# Substitutions in a nanobody directed at a Halomonas PEGA domain-containing protein

The starting design was a 125-residue nanobody modelled against a PEGA domain-containing protein from Halomonas. All structures and binding effects described here were computed, and only experiment could confirm them.

Target sequence: MDQYLKVVFPTRRLVWIDGVAAAWTNRVFQVETGHHIVTLGPSMKNFEPDHFDLHVTGTLPTAPLIIEFTRRDTDA

Starting nanobody, numbered sequentially along the chain: QVQLVESGGGSVQAGGSLRLSCAASGYTSRIVVMGWFRQAPGKEREGVAALITGTGITYYADSVKGRFTVSLDNAKNTVYLQMNSLKPEDTALYYCAAIDEDSKDGEWDSGYTYWGQGTQVTVSA

The binder's Val33 (CDR1), Ala50, Ile52 and Tyr59 (CDR2), and Trp108 (CDR3) gathered around target Trp24. Its Val32 and Thr55 met target Ala21 and Ala22, while Gly106 and Trp108 paired backbone to backbone with target Leu14 and Arg12. Each variant was compared with the baseline, the best design up to that point.

## T53I+I57L+E101P

According to the prediction, T53I+I57L+E101P made the binder better at holding the target. In CDR2, Ile57 had only grazed the surface, whereas Leu57 packed against target Ala23 and hydrogen-bonded through its backbone to Trp24. In CDR3, Pro101 rested on target Trp16, which glutamate had scarcely reached. Position 53 made no lasting contact either way, and binder Glu107 lost its packing on target Thr11. Better nonpolar fit may explain the gain, although no single substitution could be credited. This variant became the baseline.

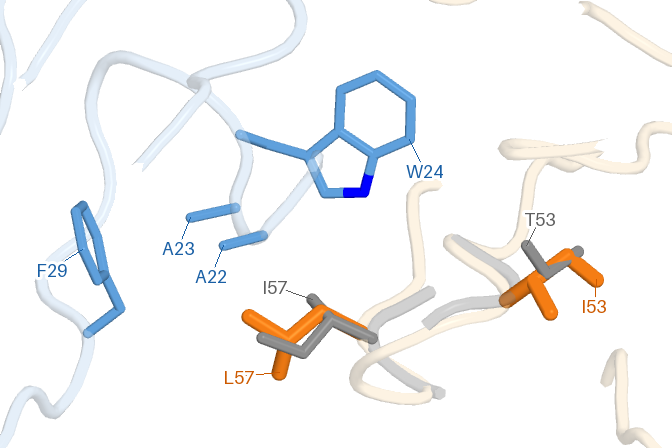
I57L and T53I near target Ala22, Ala23, Trp24 and Phe29, with old side chains gray, new ones orange and target residues blue. The close-ups each come from a single predicted structure, whose polar contacts are dashed; the text counts only contacts that most of the models share.

## L57K+Y59F

If L57K+Y59F were made, binding would probably be severely compromised. No reliable pose emerged. Lysine put a charge where leucine had covered target Ala23, and phenylalanine removed the hydroxyl from a ring lying against target Arg12 and Trp24. Either could have contributed.

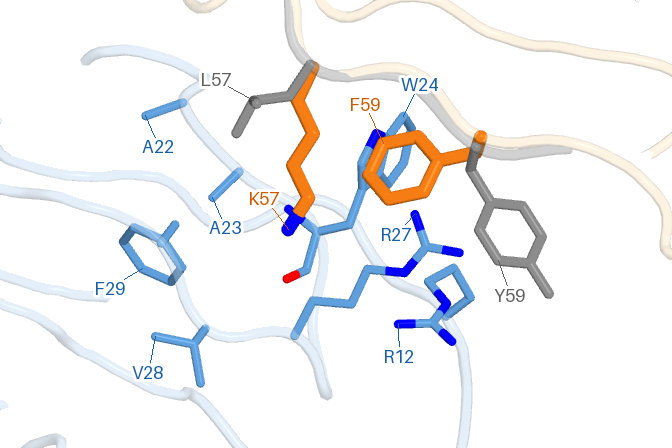
Y59F and L57K overlaid on the earlier pose, near target Arg12, Ala23 and Trp24.

## A50I+L57A+T58E

The A50I+L57A+T58E variant was predicted to bind far more weakly than the baseline. Ile50 still touched target Trp24, and Ala57 kept its backbone bond to that residue but no longer covered Ala23. Glu58 lost the backbone bond that threonine had made to target Arg27. Together, these changes probably unsettled CDR2.

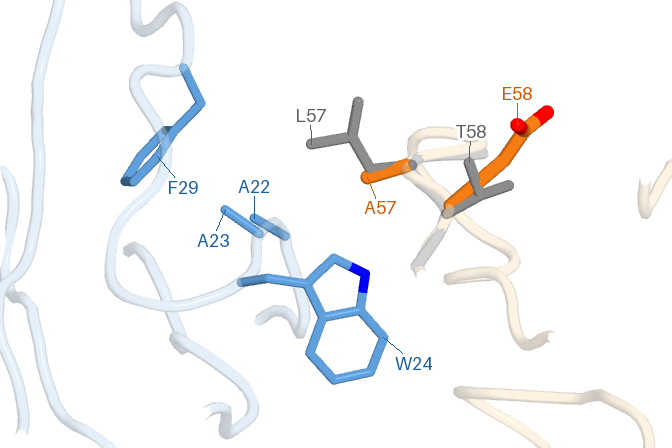
L57A and T58E near target Ala22, Ala23, Trp24 and Phe29.

## V32S+T55M+D102S

The computed effect of V32S+T55M+D102S was strongly unfavorable, and the binder's placement became uncertain. Serine offered less nonpolar surface than valine to target Ala21, and methionine lacked a hydroxyl for the backbone of target Ala22. Binder Asp102 had merely brushed target Ser43.

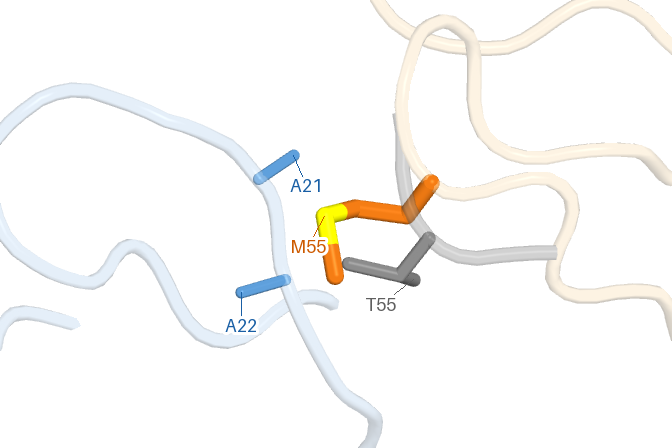
T55M beside target Ala21 and Ala22.

## V33P+I52L

With V33P+I52L, the modelled hold on the target loosened greatly, leaving no dependable pose. Both original residues had packed against target Leu14 and Trp24. Proline removes a backbone NH and leucine moves the side-chain branch, so local shape may have suffered even though both were nonpolar.

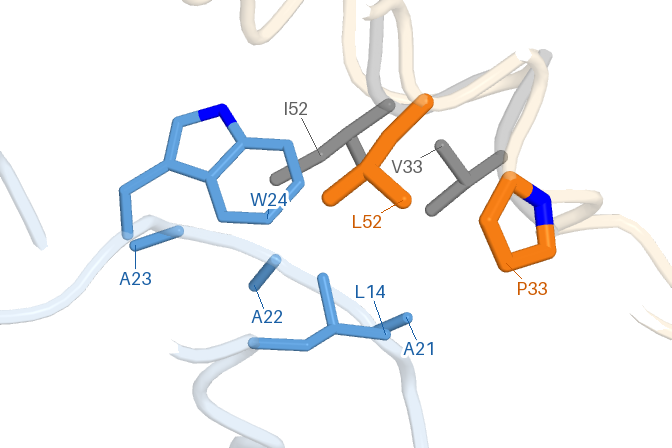
I52L and V33P overlaid on the earlier pose, near target Leu14, Ala22 and Trp24.

## D102Q+K104A+D105T

Predicted binding under D102Q+K104A+D105T was impaired. In CDR3, Gln102 had no stable contact, and Ala104, like the lysine before it, only skimmed the target. Thr105 packed on target Met44 but gave up aspartate's backbone bond to Arg13, possibly a poor exchange.

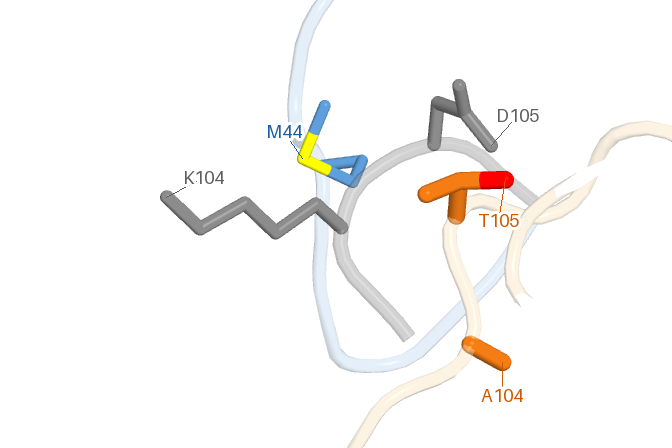
D105T and K104A near target Met44.

## Y59V+G106S

According to the prediction, Y59V+G106S made the binder much worse at holding the target, with no settled pose. Valine shortened the side chain facing target Arg12 and Trp24. Serine added one where glycine had paired with the backbone of target Leu14, perhaps crowding that close approach.

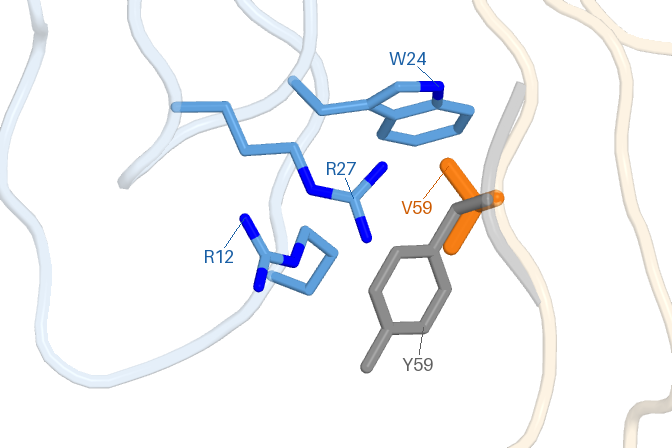
Y59V overlaid on the earlier pose, near target Arg12, Trp24 and Arg27.

## I52V+L57Y+D105Q

If I52V+L57Y+D105Q were made, binding would probably be about the same. The smaller Val52 kept target Ala22 and Trp24 but lost Leu14 and Ala23. Tyr57 gave up the backbone bond to target Trp24, yet packed on Ala23 and Phe29 and bonded to the backbone of Gln30.

Gln105 traded target Arg13 for packing and a hydrogen bond at Leu14, while binder Gly106 shifted its bond from target Leu14 to Thr11. Gains and losses apparently balanced, and the baseline was retained.

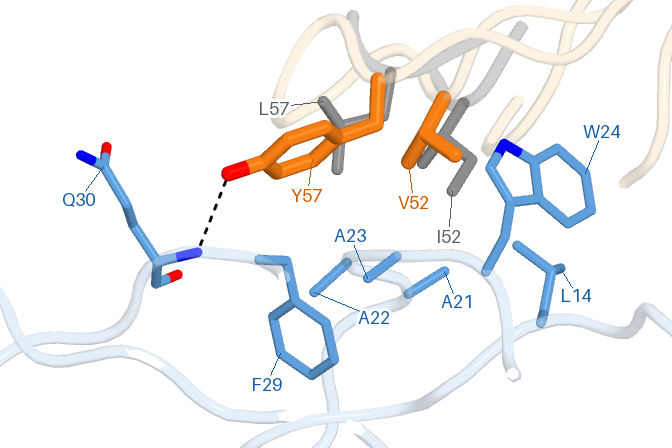
I52V and L57Y near target Leu14, Ala23, Trp24, Phe29 and Gln30.

## D102N+K104F+G106P

The D102N+K104F+G106P variant was expected to bind far more weakly and could not be placed reliably. Binder positions 102 and 104 had touched target Ser43 and Met44 only lightly. Proline at 106, being rigid and lacking an NH, may have disrupted the backbone pairing with target Leu14.

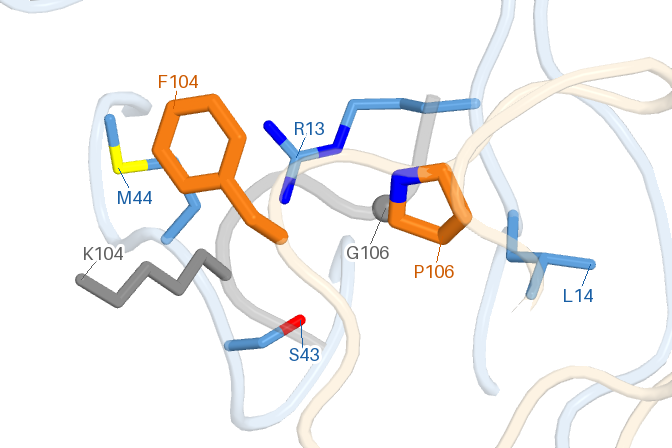
G106P and K104F near target Arg13, Leu14, Ser43 and Met44.

## Y59N+G106E+W108Y

The modelled effect of Y59N+G106E+W108Y was highly unfavorable, and no convincing pose was found. The side chains at 59 and 108, both facing target Arg12 and Trp24, became smaller, while glutamate added bulk and charge near target Leu14. Their separate effects could not be resolved.

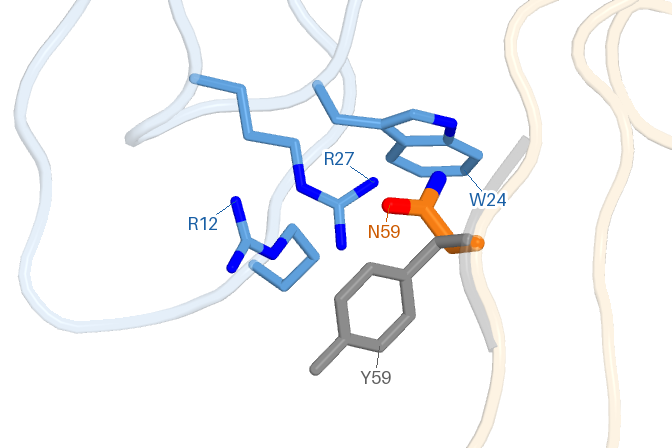
Y59N overlaid on the earlier pose, near target Arg12, Trp24 and Arg27.

## P101S+D105L

With P101S+D105L, the predicted hold loosened sharply. Ser101 hardly reached target Trp16, and Leu105 packed on target Leu14 instead of bonding to Arg13. The binder's Val32, Leu57 and Gly106 also lost contacts, outweighing, it seemed, new packing by Lys104 and Glu107. Proline may have helped hold CDR3 in position.

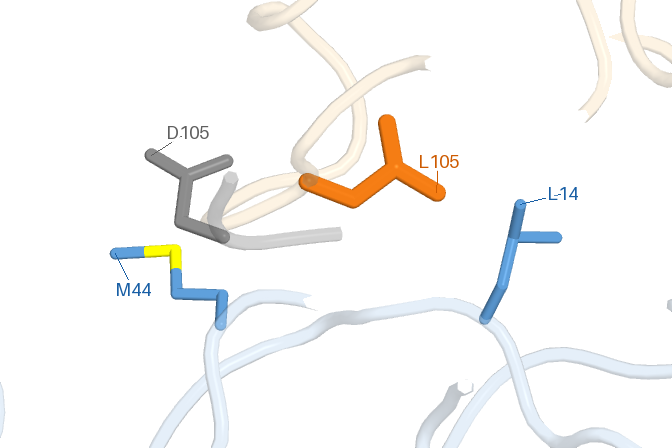
D105L near target Leu14 and Met44.

## T58R+D102Q

Computed binding under T58R+D102Q was impaired. Arg58 kept the backbone bond to target Arg27, and Gln102 still brushed target Ser43, so the contacts did not explain the decline.

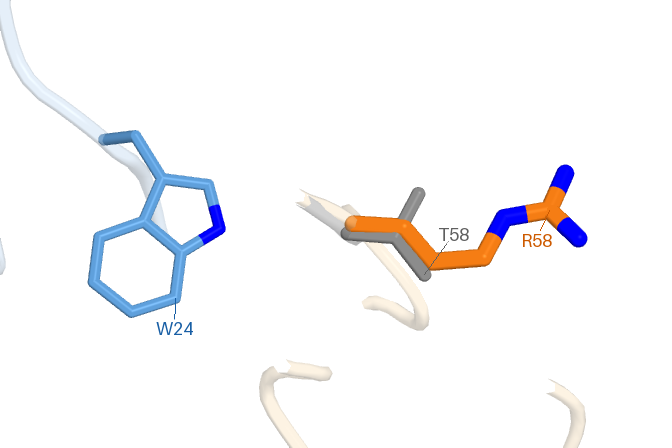
T58R near target Trp24.

## I52N+D102F

According to the prediction, I52N+D102F left the binder far worse at holding the target, without a trustworthy pose. Asparagine brought a polar amide to the nonpolar patch of target Leu14, Ala22, Ala23 and Trp24, a likely mismatch. The bulky Phe102, at the interface edge, may also have mattered.

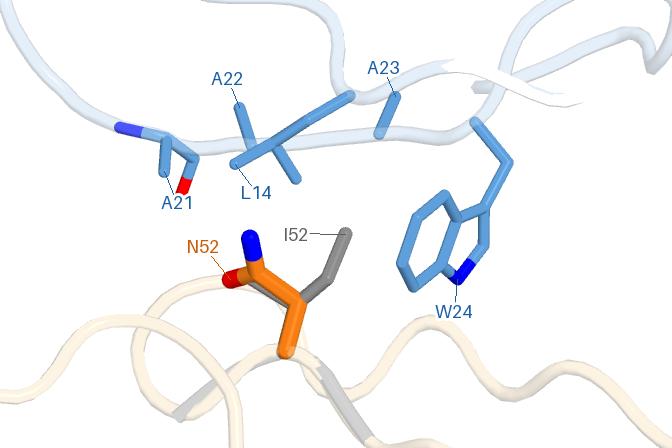
I52N overlaid on the earlier pose, near target Leu14, Ala22, Ala23 and Trp24.

## L57N+G106L+W108Y

If L57N+G106L+W108Y were made, binding would probably be badly compromised. The model gave no firm placement. Asparagine replaced the nonpolar cover on target Ala23, leucine added bulk at the backbone pairing with target Leu14, and tyrosine offered a smaller ring to target Arg12 and Trp24.

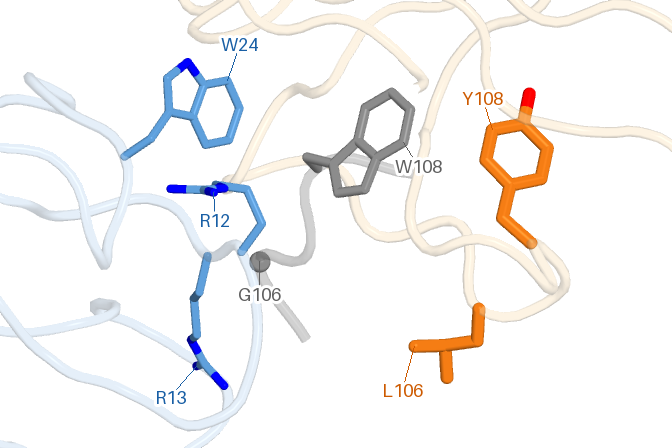
W108Y and G106L overlaid on the earlier pose, near target Arg12, Arg13 and Trp24.

## I52V+T55I+Y59L

The I52V+T55I+Y59L variant was predicted to bind much more weakly, with its pose unresolved. Val52 had been tolerated earlier, though in different company. Suspicion therefore fell more on Ile55, which had no hydroxyl for target Ala22, and Leu59, which offered no polar group to target Arg12.

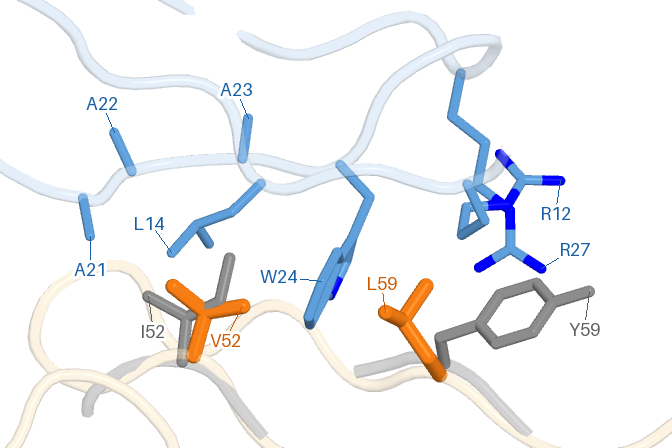
Y59L and I52V overlaid on the earlier pose, near target Arg12, Leu14 and Trp24.

## V32S+G106D

The predicted effect of V32S+G106D was very unfavorable, and no credible pose remained. Serine reduced the nonpolar surface available to target Ala21. Aspartate, though opposite in charge to nearby target Arg12 and Arg13, may not have fitted where glycine had.

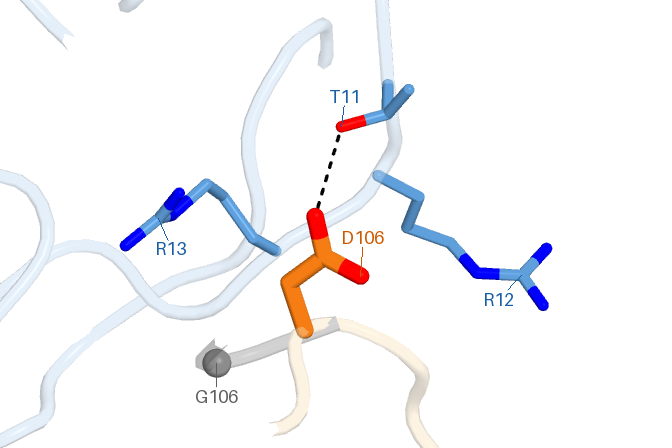
G106D near target Thr11, Arg12 and Arg13.

## V32L+S103Q

With V32L+S103Q, the computed hold loosened markedly, and the binder found no definite position. Ser103 had been marginal, beside target Ser43, whereas Val32 had packed on target Ala21. Since variants with smaller and larger residues at 32 both fared poorly, that site may have suited valine's size.

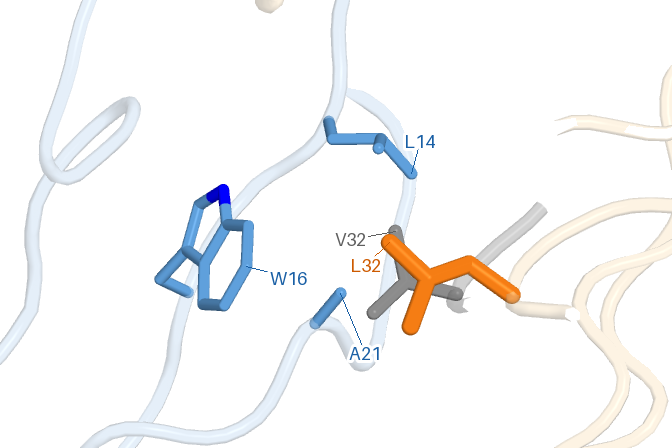
V32L near target Leu14, Trp16 and Ala21.

## I52M+S103H+E107Q

Modelled binding under I52M+S103H+E107Q was severely impaired, with no assured pose. Flexible methionine replaced the branched residue on target Leu14 and Trp24, and histidine enlarged a peripheral position. Glu107 had hydrogen-bonded to target Thr11 and formed a salt bridge with Arg71, which neutral glutamine could not reproduce.

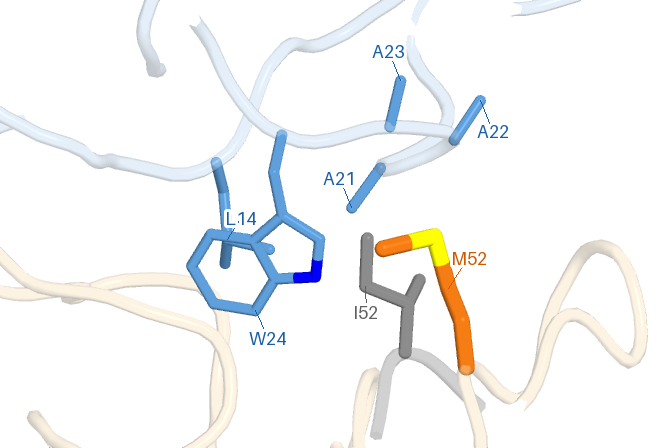
I52M near target Leu14, Ala22, Ala23 and Trp24.

## G54A+Y59N

According to the prediction, G54A+Y59N made the binder better at holding the target. Ala54 lightly touched target Val20 and Ala21, where glycine had made no lasting contact. Asn59 kept the packing on target Arg12 and Trp24 and added a hydrogen bond to Arg12, as did the backbone of binder Tyr60.

A compact polar side chain may have let this segment approach more closely, though neither substitution was tested alone. The earlier loss with Y59N thus probably reflected its partners, G106E+W108Y. This variant became the baseline.

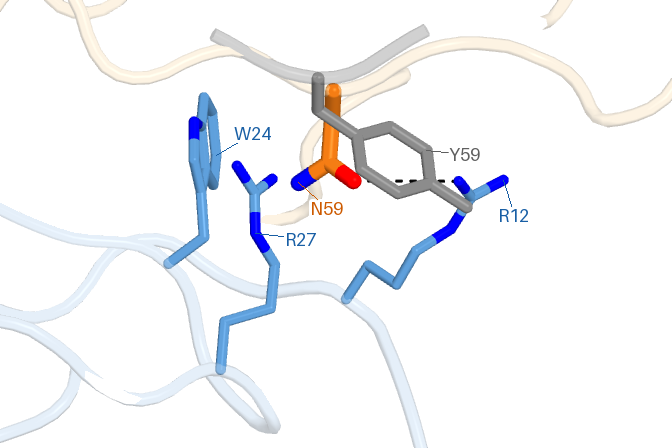
Y59N near target Arg12, Trp24 and Arg27.

## The resulting design

The best design carried T53I+G54A+I57L+Y59N+E101P. It was predicted to bind far better than the starting nanobody, with a confidently modelled interface.

Final sequence: QVQLVESGGGSVQAGGSLRLSCAASGYTSRIVVMGWFRQAPGKEREGVAALIIATGLTNYADSVKGRFTVSLDNAKNTVYLQMNSLKPEDTALYYCAAIDPDSKDGEWDSGYTYWGQGTQVTVSA

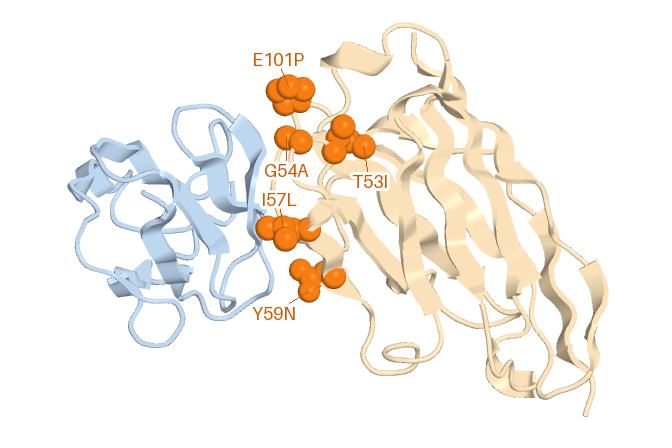
The final complex, with the target pale blue, the binder pale orange and side chains differing from the start as orange spheres.

## What the target wants from a binder

The predictions favored closely fitted nonpolar side chains over target Leu14 and Ala21 through Trp24: valine at binder positions 32 and 33, alanine at 50, isoleucine at 52 and leucine at 57. Val52 and Tyr57 were tolerated together, alongside Gln105.

Hydrogen bonds bordered this core. Binder Thr55 and Thr58 engaged target Ala22 and Arg27, while Asn59, Tyr60 and Trp108 converged on target Arg12. In CDR3, the favored arrangement had proline at 101, glycine at 106 against the backbone of target Leu14, and glutamate at 107, which in the final model bonded to target Thr11 and formed a salt bridge with Arg13.

The predictions disfavored variants that replaced Gly106, shrank Trp108, resized Val32, removed the Thr55 hydroxyl, or put asparagine at 52 or a small or charged residue at 57. Because substitutions always came in groups, these preferences remain inferences, firmest where several variants agreed, as at Gly106.